Side-chain changes in a minibinder against a WGR domain-containing protein

The target was a WGR domain-containing protein from Spirochaetaceae, and the sequence used may represent one domain of it. The site lay mostly on its β-strands, where aromatic and aliphatic side chains sit beside a few charged ones.

Target sequence: MMISLYARNKNGAARYVTITDRQGNLFGYKTLTVTTGSDFLATRERNFTYATEAEMQRALRGMIDRRLRKGYSVLYSFFAPGQYGELPERVAARQS

Starting binder, 74 residues: MIREQVRAKAREVLRLARTVDIPDPDLKSRMKSASIPFLDNLATSNPSEDMLRSQLAHLEKLHARFDAVMAAHN

Folding the sequences together gives this model.
């Protein structure tokens, strides 16, 4: 999966967050990679590793929901069919 | 083949965002916010064909919007 979220702050600077569930991880970990950036700040990358798929999906949902509540728009999203339950439909409702 | 198409398109969209004086700052930011993560995803993982086709379509939409913005500004 990949999702990109975008907001413009009060001073006109753009902020973005990209989240992906890295494919091809050599250790088979459930991992979310979160990349943040802005027009004024360098891109920052953080990796979050989970013991189970259920924990990773719960964390992903929280990361997305928090940004949507803060007024971020969805720039791009891709979910494999049947991946992450109802999250793809929730994201699609926010893309307009 | 699709992987190379996505890579080439992402590099072109990023090049335009970095080198052209785009009169729409939101479009410039959107072009960077797509191309950079897509190139990183290609370098660090093995995205499925379905994901690659989705990414290519998104980059093509951004490039078409760029062309329209630049044409309107001339």
């Amino acid at each position: 999966m990949m999702i990109s979220l975008y907001a413009r702050n009060k001073n006109g600077a753009a902020r973005y967050v990209t989240i992906t569930d890295r494919q091809g991880n050599l250790f088979g970990y459930k991992t979310l990679t979160v990349t943040t950036g802005s027009d004024f700040l360098a891109t920052r990358e953080r990796n979050f590793t989970y013991a189970t798929e259920a924990e990773m999906q719960r964390a992903l949902r929280g990361m997305i929901d928090r940004r949507l509540r803060k007024g971020y728009s969805v720039l791009y999203s891709f979910f494999a069919p049947g991946q992450y339950g109802e999250l793809p439909e929730r994201v699609a409702a926010r893309q307009s | 083949m699709i992987r190379e198409q996505v890579r080439a398109k992402a590099r072109e969209v990023l090049r335009l965002a970095r080198t052209v004086d785009i009169p729409d700052p939101d479009l410039k930011s959107r072009m960077k916010s797509a191309s950079i993560p897509f190139l990183d995803n290609l370098a660090t993982s093995n995205p499925s064909e379905d994901m690659l086709r989705s990414q290519l379509a998104h980059l093509e939409k951004l490039h078409a919007r760029f062309d329209a913005v630049m044409a309107a500004h001339n």

The binder's second helix lay across target M2, Y6, Y16, T18 and L75, while its third helix met target M1, Y76 and F78. All structures and shifts in binding described here were computed, and none was measured. Each mutant was built on the template, meaning the best design up to that point, and compared with it.

The double mutant F38I/D50S was predicted to bind more weakly. F38, in the second helix, had rested against target M2 and Y76, but isoleucine reached only M2. In the third helix, serine kept the contact that D50 had made with target F78. Losing the ring against Y76 was a plausible cause, although the two changes were not separated.

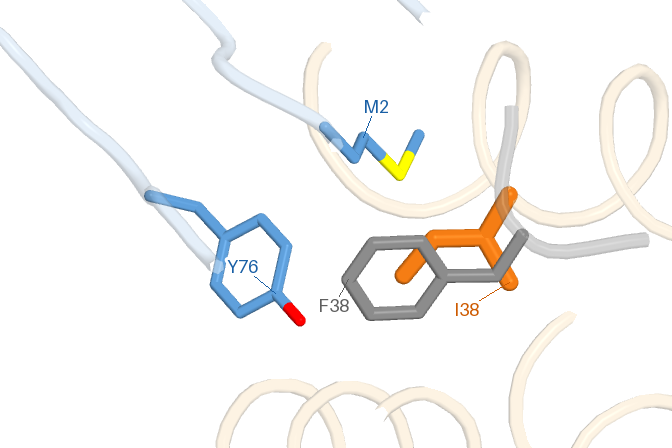
F38I beside target M2 and Y76, with the old side chain in gray, the new one in orange and target residues in blue. Dashes in these pictures mark polar contacts in a single prediction; only those that persist from model to model count as bonds in the text.

D26S with S54Y was predicted to weaken binding greatly, and the binder could no longer be placed reliably. D26, in the second helix, had formed a hydrogen bond to target Y6 and a salt bridge to R8. S54, in the third, had hydrogen-bonded to target Y76 and lain against F78. Removing the charge or crowding a small residue's place with tyrosine could each have been responsible.

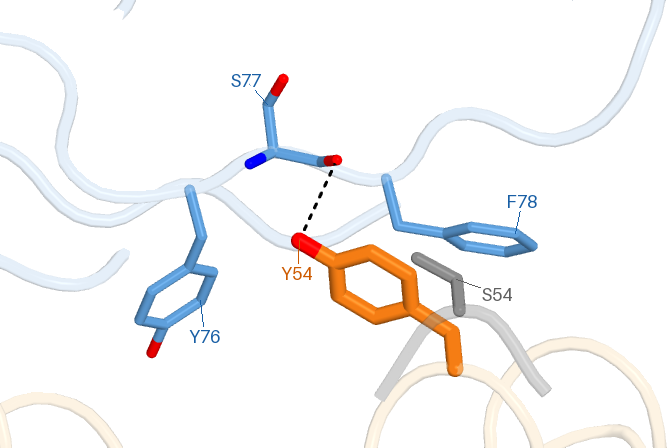
S54Y with target Y76, S77 and F78.

For S48F, the prediction was much weaker binding. The serine, in the loop before the third helix, had only grazed target F78. The mutant gave no dependable binding arrangement, so contacts could not explain the loss. A large hydrophobic ring may have been a poor fit for this turn.

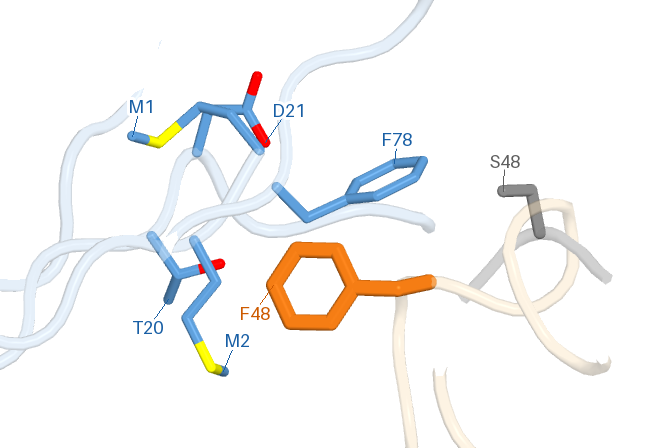
S48F laid onto the template's pose, near target M1, M2, T20, D21 and F78.

N74Q was predicted to leave binding about the same. Neither amide made lasting contact with the target from the binder's C-terminus, so the extra methylene had little to affect. The starting design remained the template.

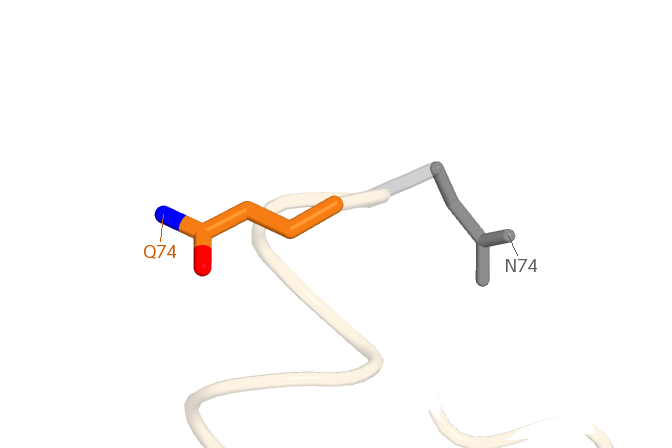
N74Q with the old binder laid onto the new pose and no target residue close enough to draw.

Together, D26E and M51F made little difference to predicted binding. Glutamate preserved the hydrogen bond to target Y6 and the salt bridge to R8, and also leaned on the Y6 ring. In the third helix, F51 kept target F78 but traded M1 for M2 and Q23. Binder F38 lost its contacts with M2 and Y76 while other contacts formed along the second helix, so gains and losses may have cancelled. Neither change was kept.

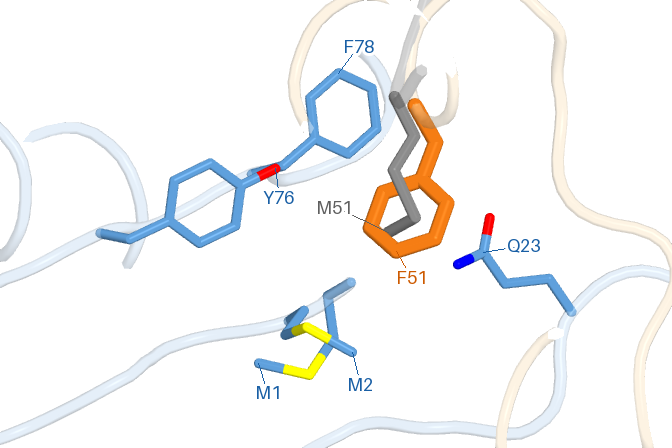
M51F among target M1, M2, Q23, Y76 and F78.

P37I was predicted to strengthen binding. The proline, within the second helix, had touched target T18, whereas isoleucine settled against Y16. Binder A34 came to rest on target L75, S29 met R8 and R30 hydrogen-bonded to S73, although the D26 salt bridge and the contact between S33 and target Y16 were lost. Isoleucine probably helped by offering a branched hydrophobic surface and by restoring the backbone NH that proline lacks in a helix. This mutant became the template.

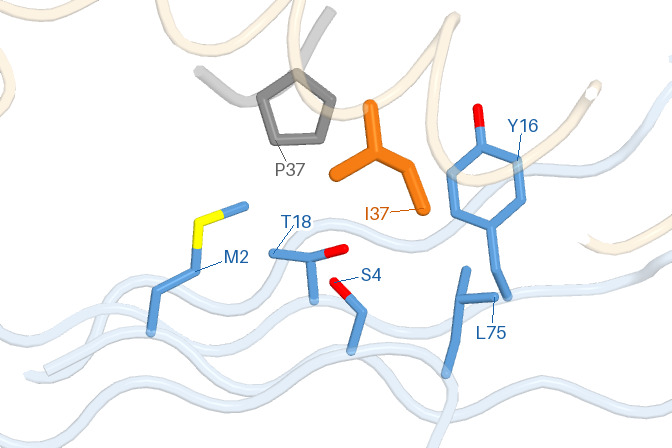
P37I with target M2, S4, Y16, T18 and L75.

With S29A, predicted binding was essentially unchanged. The serine, in the second helix, had lain against target Y6 and R8, and alanine retained only R8. Elsewhere, binder R30 lost its hydrogen bond and R65 gained one to the backbone of target S96. The serine hydroxyl seemed dispensable in this template, which stayed as it was.

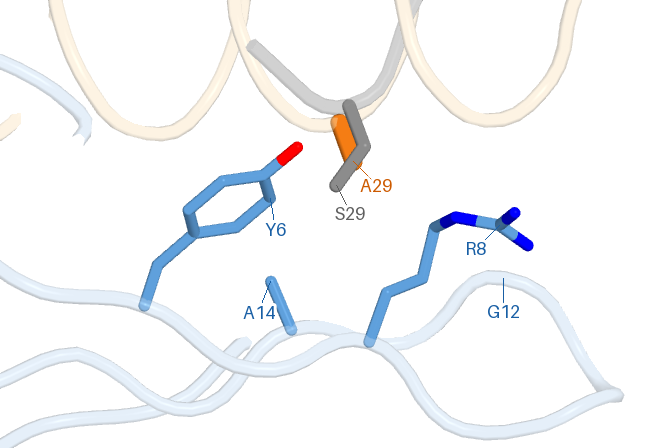
S29A beside target Y6, R8, G12 and A14.

The A34G/D50E mutant was predicted to bind far more weakly, and its position on the target became uncertain. A34 had sat against target L75, and D50 against F78. Glycine removes the methyl group and tends to destabilize a helix, which made it a reasonable suspect, but the longer acid at position 50 could not be excluded.

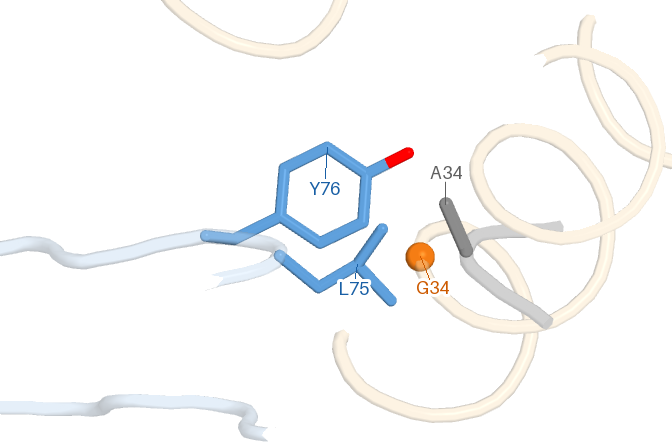
A34G next to target L75 and Y76.

S29Y was predicted to weaken binding sharply, with no trustworthy model of the complex. Since serine had fitted against target Y6 and R8 and alanine had been tolerated, the likeliest explanation was a lack of room for a tyrosine ring.

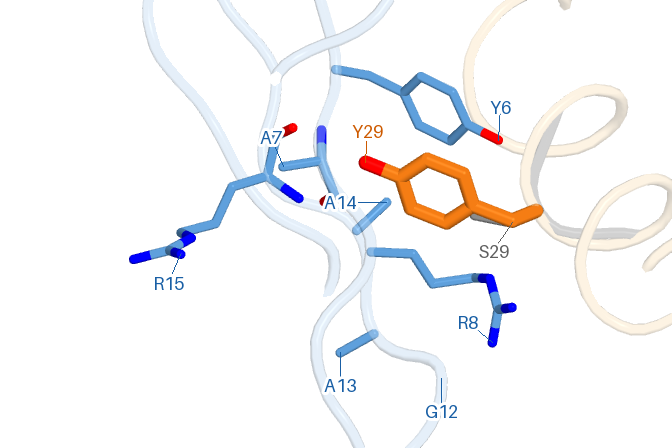
S29Y laid onto the template's pose, near target Y6, A7, R8, G12, A13, A14 and R15.

Weaker binding was predicted for Q55E. Both glutamine and glutamate lay against target Y76 from the third helix, so the contacts did not account for the difference. The two are similar in shape, and the cost may have come from holding a negative charge against an aromatic ring, partly away from water.

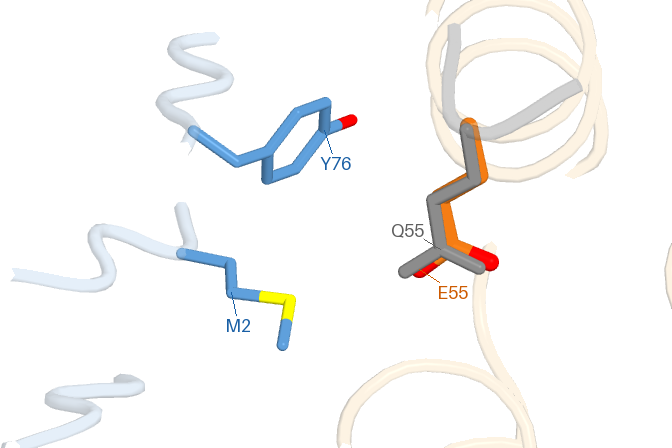
Q55E with target M2 and Y76.

The S33F mutant was predicted to bind more tightly. From the middle of the second helix, serine had scarcely reached target Y6, A14, Y16 and L75. Phenylalanine made firm contact with target Y6, A14, R15, Y16 and S38, apparently filling an open space bordered by tyrosines. Binder S29 and the backbone of P25 now hydrogen-bonded to target R8, and I37 reached M2, while A34 left L75 and R30 lost its bond to S73. S33F joined P37I in the template.

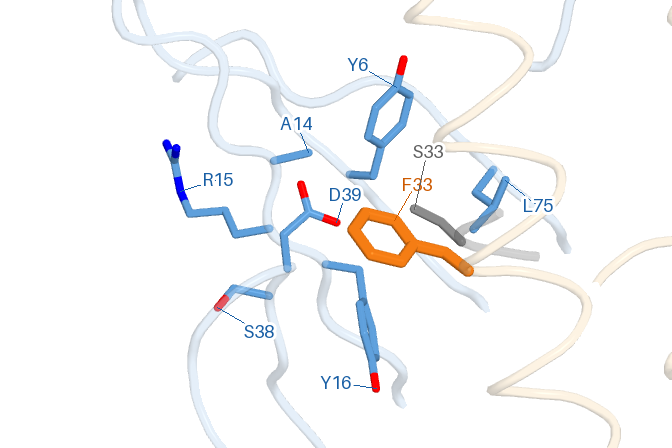
S33F among target Y6, A14, R15, Y16, S38, D39 and L75.

F38H was predicted to bind much more weakly. Histidine kept the contacts with target M2 and Y76, added F78 and hydrogen-bonded to Y76. However, the whole binder shifted. S29 moved from target Y6 to L75, and both S29 and P25 lost their hydrogen bonds to R8. The smaller, more polar ring seemed to favor a different seating, in which local gains did not repay the losses farther along the helix.

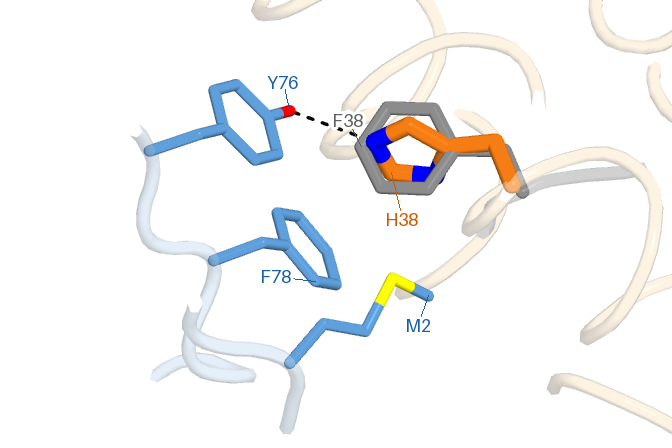
F38H with target M2, Y76 and F78, the old binder laid onto the new pose.

N41I had no clear effect on predicted binding and was not kept. Near the end of the second helix, isoleucine touched target M2 just as asparagine had. Binder I37 lost M2, F33 lost R15 and P25 lost R8, so any benefit from a more hydrophobic neighbor for the methionine may have been offset.

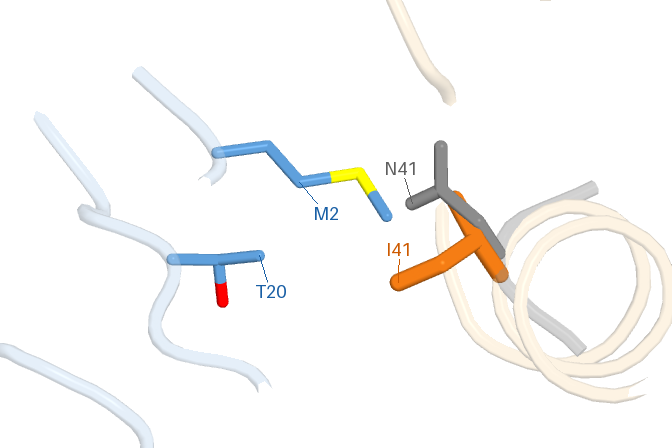
N41I beside target M2 and T20.

F33T combined with H58F was predicted to bind about as well as the template. Threonine touched only target Y16 and L75, giving up most of the surface that F33 had covered. In the third helix, H58 had hydrogen-bonded to the backbone of target L75 and lain against Y76, while F58 rested on both without the bond. Binder D26 regained its salt bridge as P25 and S29 lost their bonds to R8. F58 may have compensated for the smaller residue at 33, but it was never tested alone. The template kept F33 and H58.

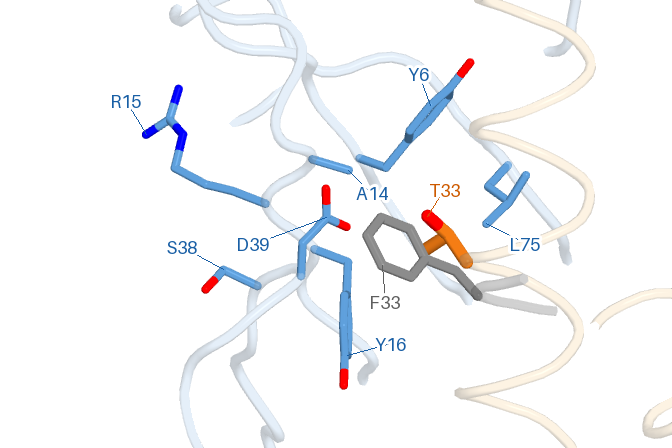
F33T with target Y6, A14, R15, Y16, S38, D39 and L75.

F38Y was predicted to weaken binding. Tyrosine stayed against target Y76 but lost M2, and new contacts from binder S54 to Y76 and from H58 to L75 did not make up for it. Taken with the isoleucine and histidine mutants, this suggested that the position suited a nonpolar ring able to span M2 and Y76.

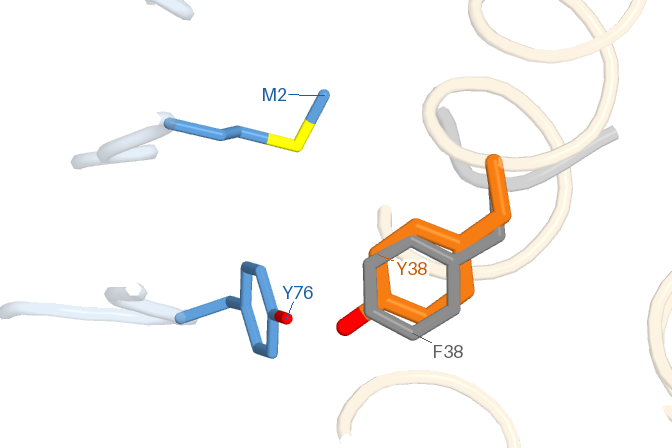
F38Y next to target M2 and Y76.

Tighter binding was predicted for S29T with D40H, and both changes were adopted. S29 had touched target Y6 and hydrogen-bonded to R8, whereas threonine nestled against both without that bond. Binder D26 recovered its salt bridge to R8 and leaned on Y6, A34 returned to L75, and P25 lost its bond to R8. Farther down the second helix, D40 had made no persistent contact in this template, and histidine only brushed target E45. Threonine's methyl group may have improved the fit, and histidine removed an acid that had been near E45 in the starting design. Their contributions could not be separated.

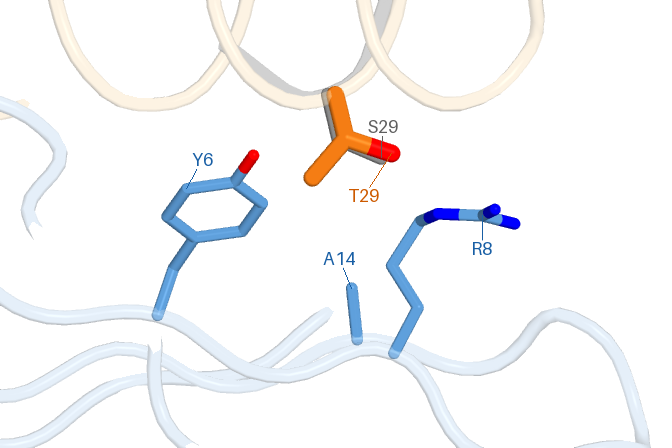
S29T with target Y6, R8 and A14.

The best design overall carried S29T, S33F, P37I and D40H, all in the second helix. It was predicted to bind far more tightly than the starting design, through a confidently modelled interface that also included a salt bridge from binder K32 to target D39.

Final binder: MIREQVRAKAREVLRLARTVDIPDPDLKTRMKFASIIFLHNLATSNPSEDMLRSQLAHLEKLHARFDAVMAAHN

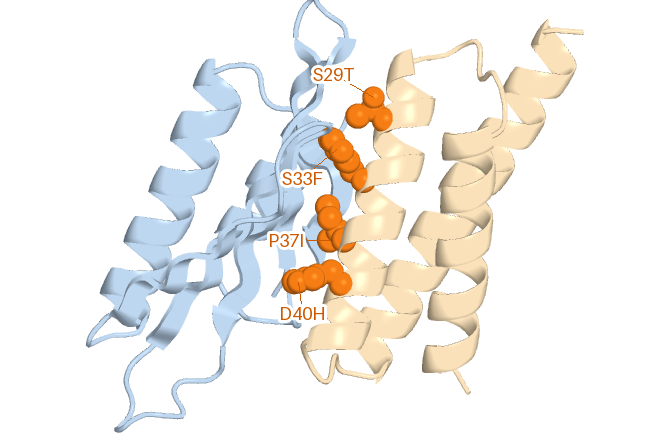
The final complex, with the target in pale blue, the binder in pale orange and side chains that differ from the start as orange spheres.

On this target, the predictions favored hydrophobic coverage of the strands by the binder's second helix. That meant phenylalanine at 33 against target Y6, A14, R15 and Y16, isoleucine at 37 against M2, Y16 and T18, and phenylalanine at 38 between M2 and Y76. The preference at 38 was the best supported, while threonine could stand in at 33 when paired with F58. Target Y6 and R8 were best met by an acid at binder position 26 and a small residue at 29. Along the third helix, the favored design kept D50, M51 and S54 against target F78, and S54, a neutral Q55 and H58 against Y76.

The predictions argued against proline at 37, bulky rings at 29 or 48, a polar ring at 38 and an acid at 55. Serine at 26, glycine at 34, isoleucine at 38, serine or glutamate at 50, and tyrosine at 54 also warranted caution, though each was seen only alongside another change.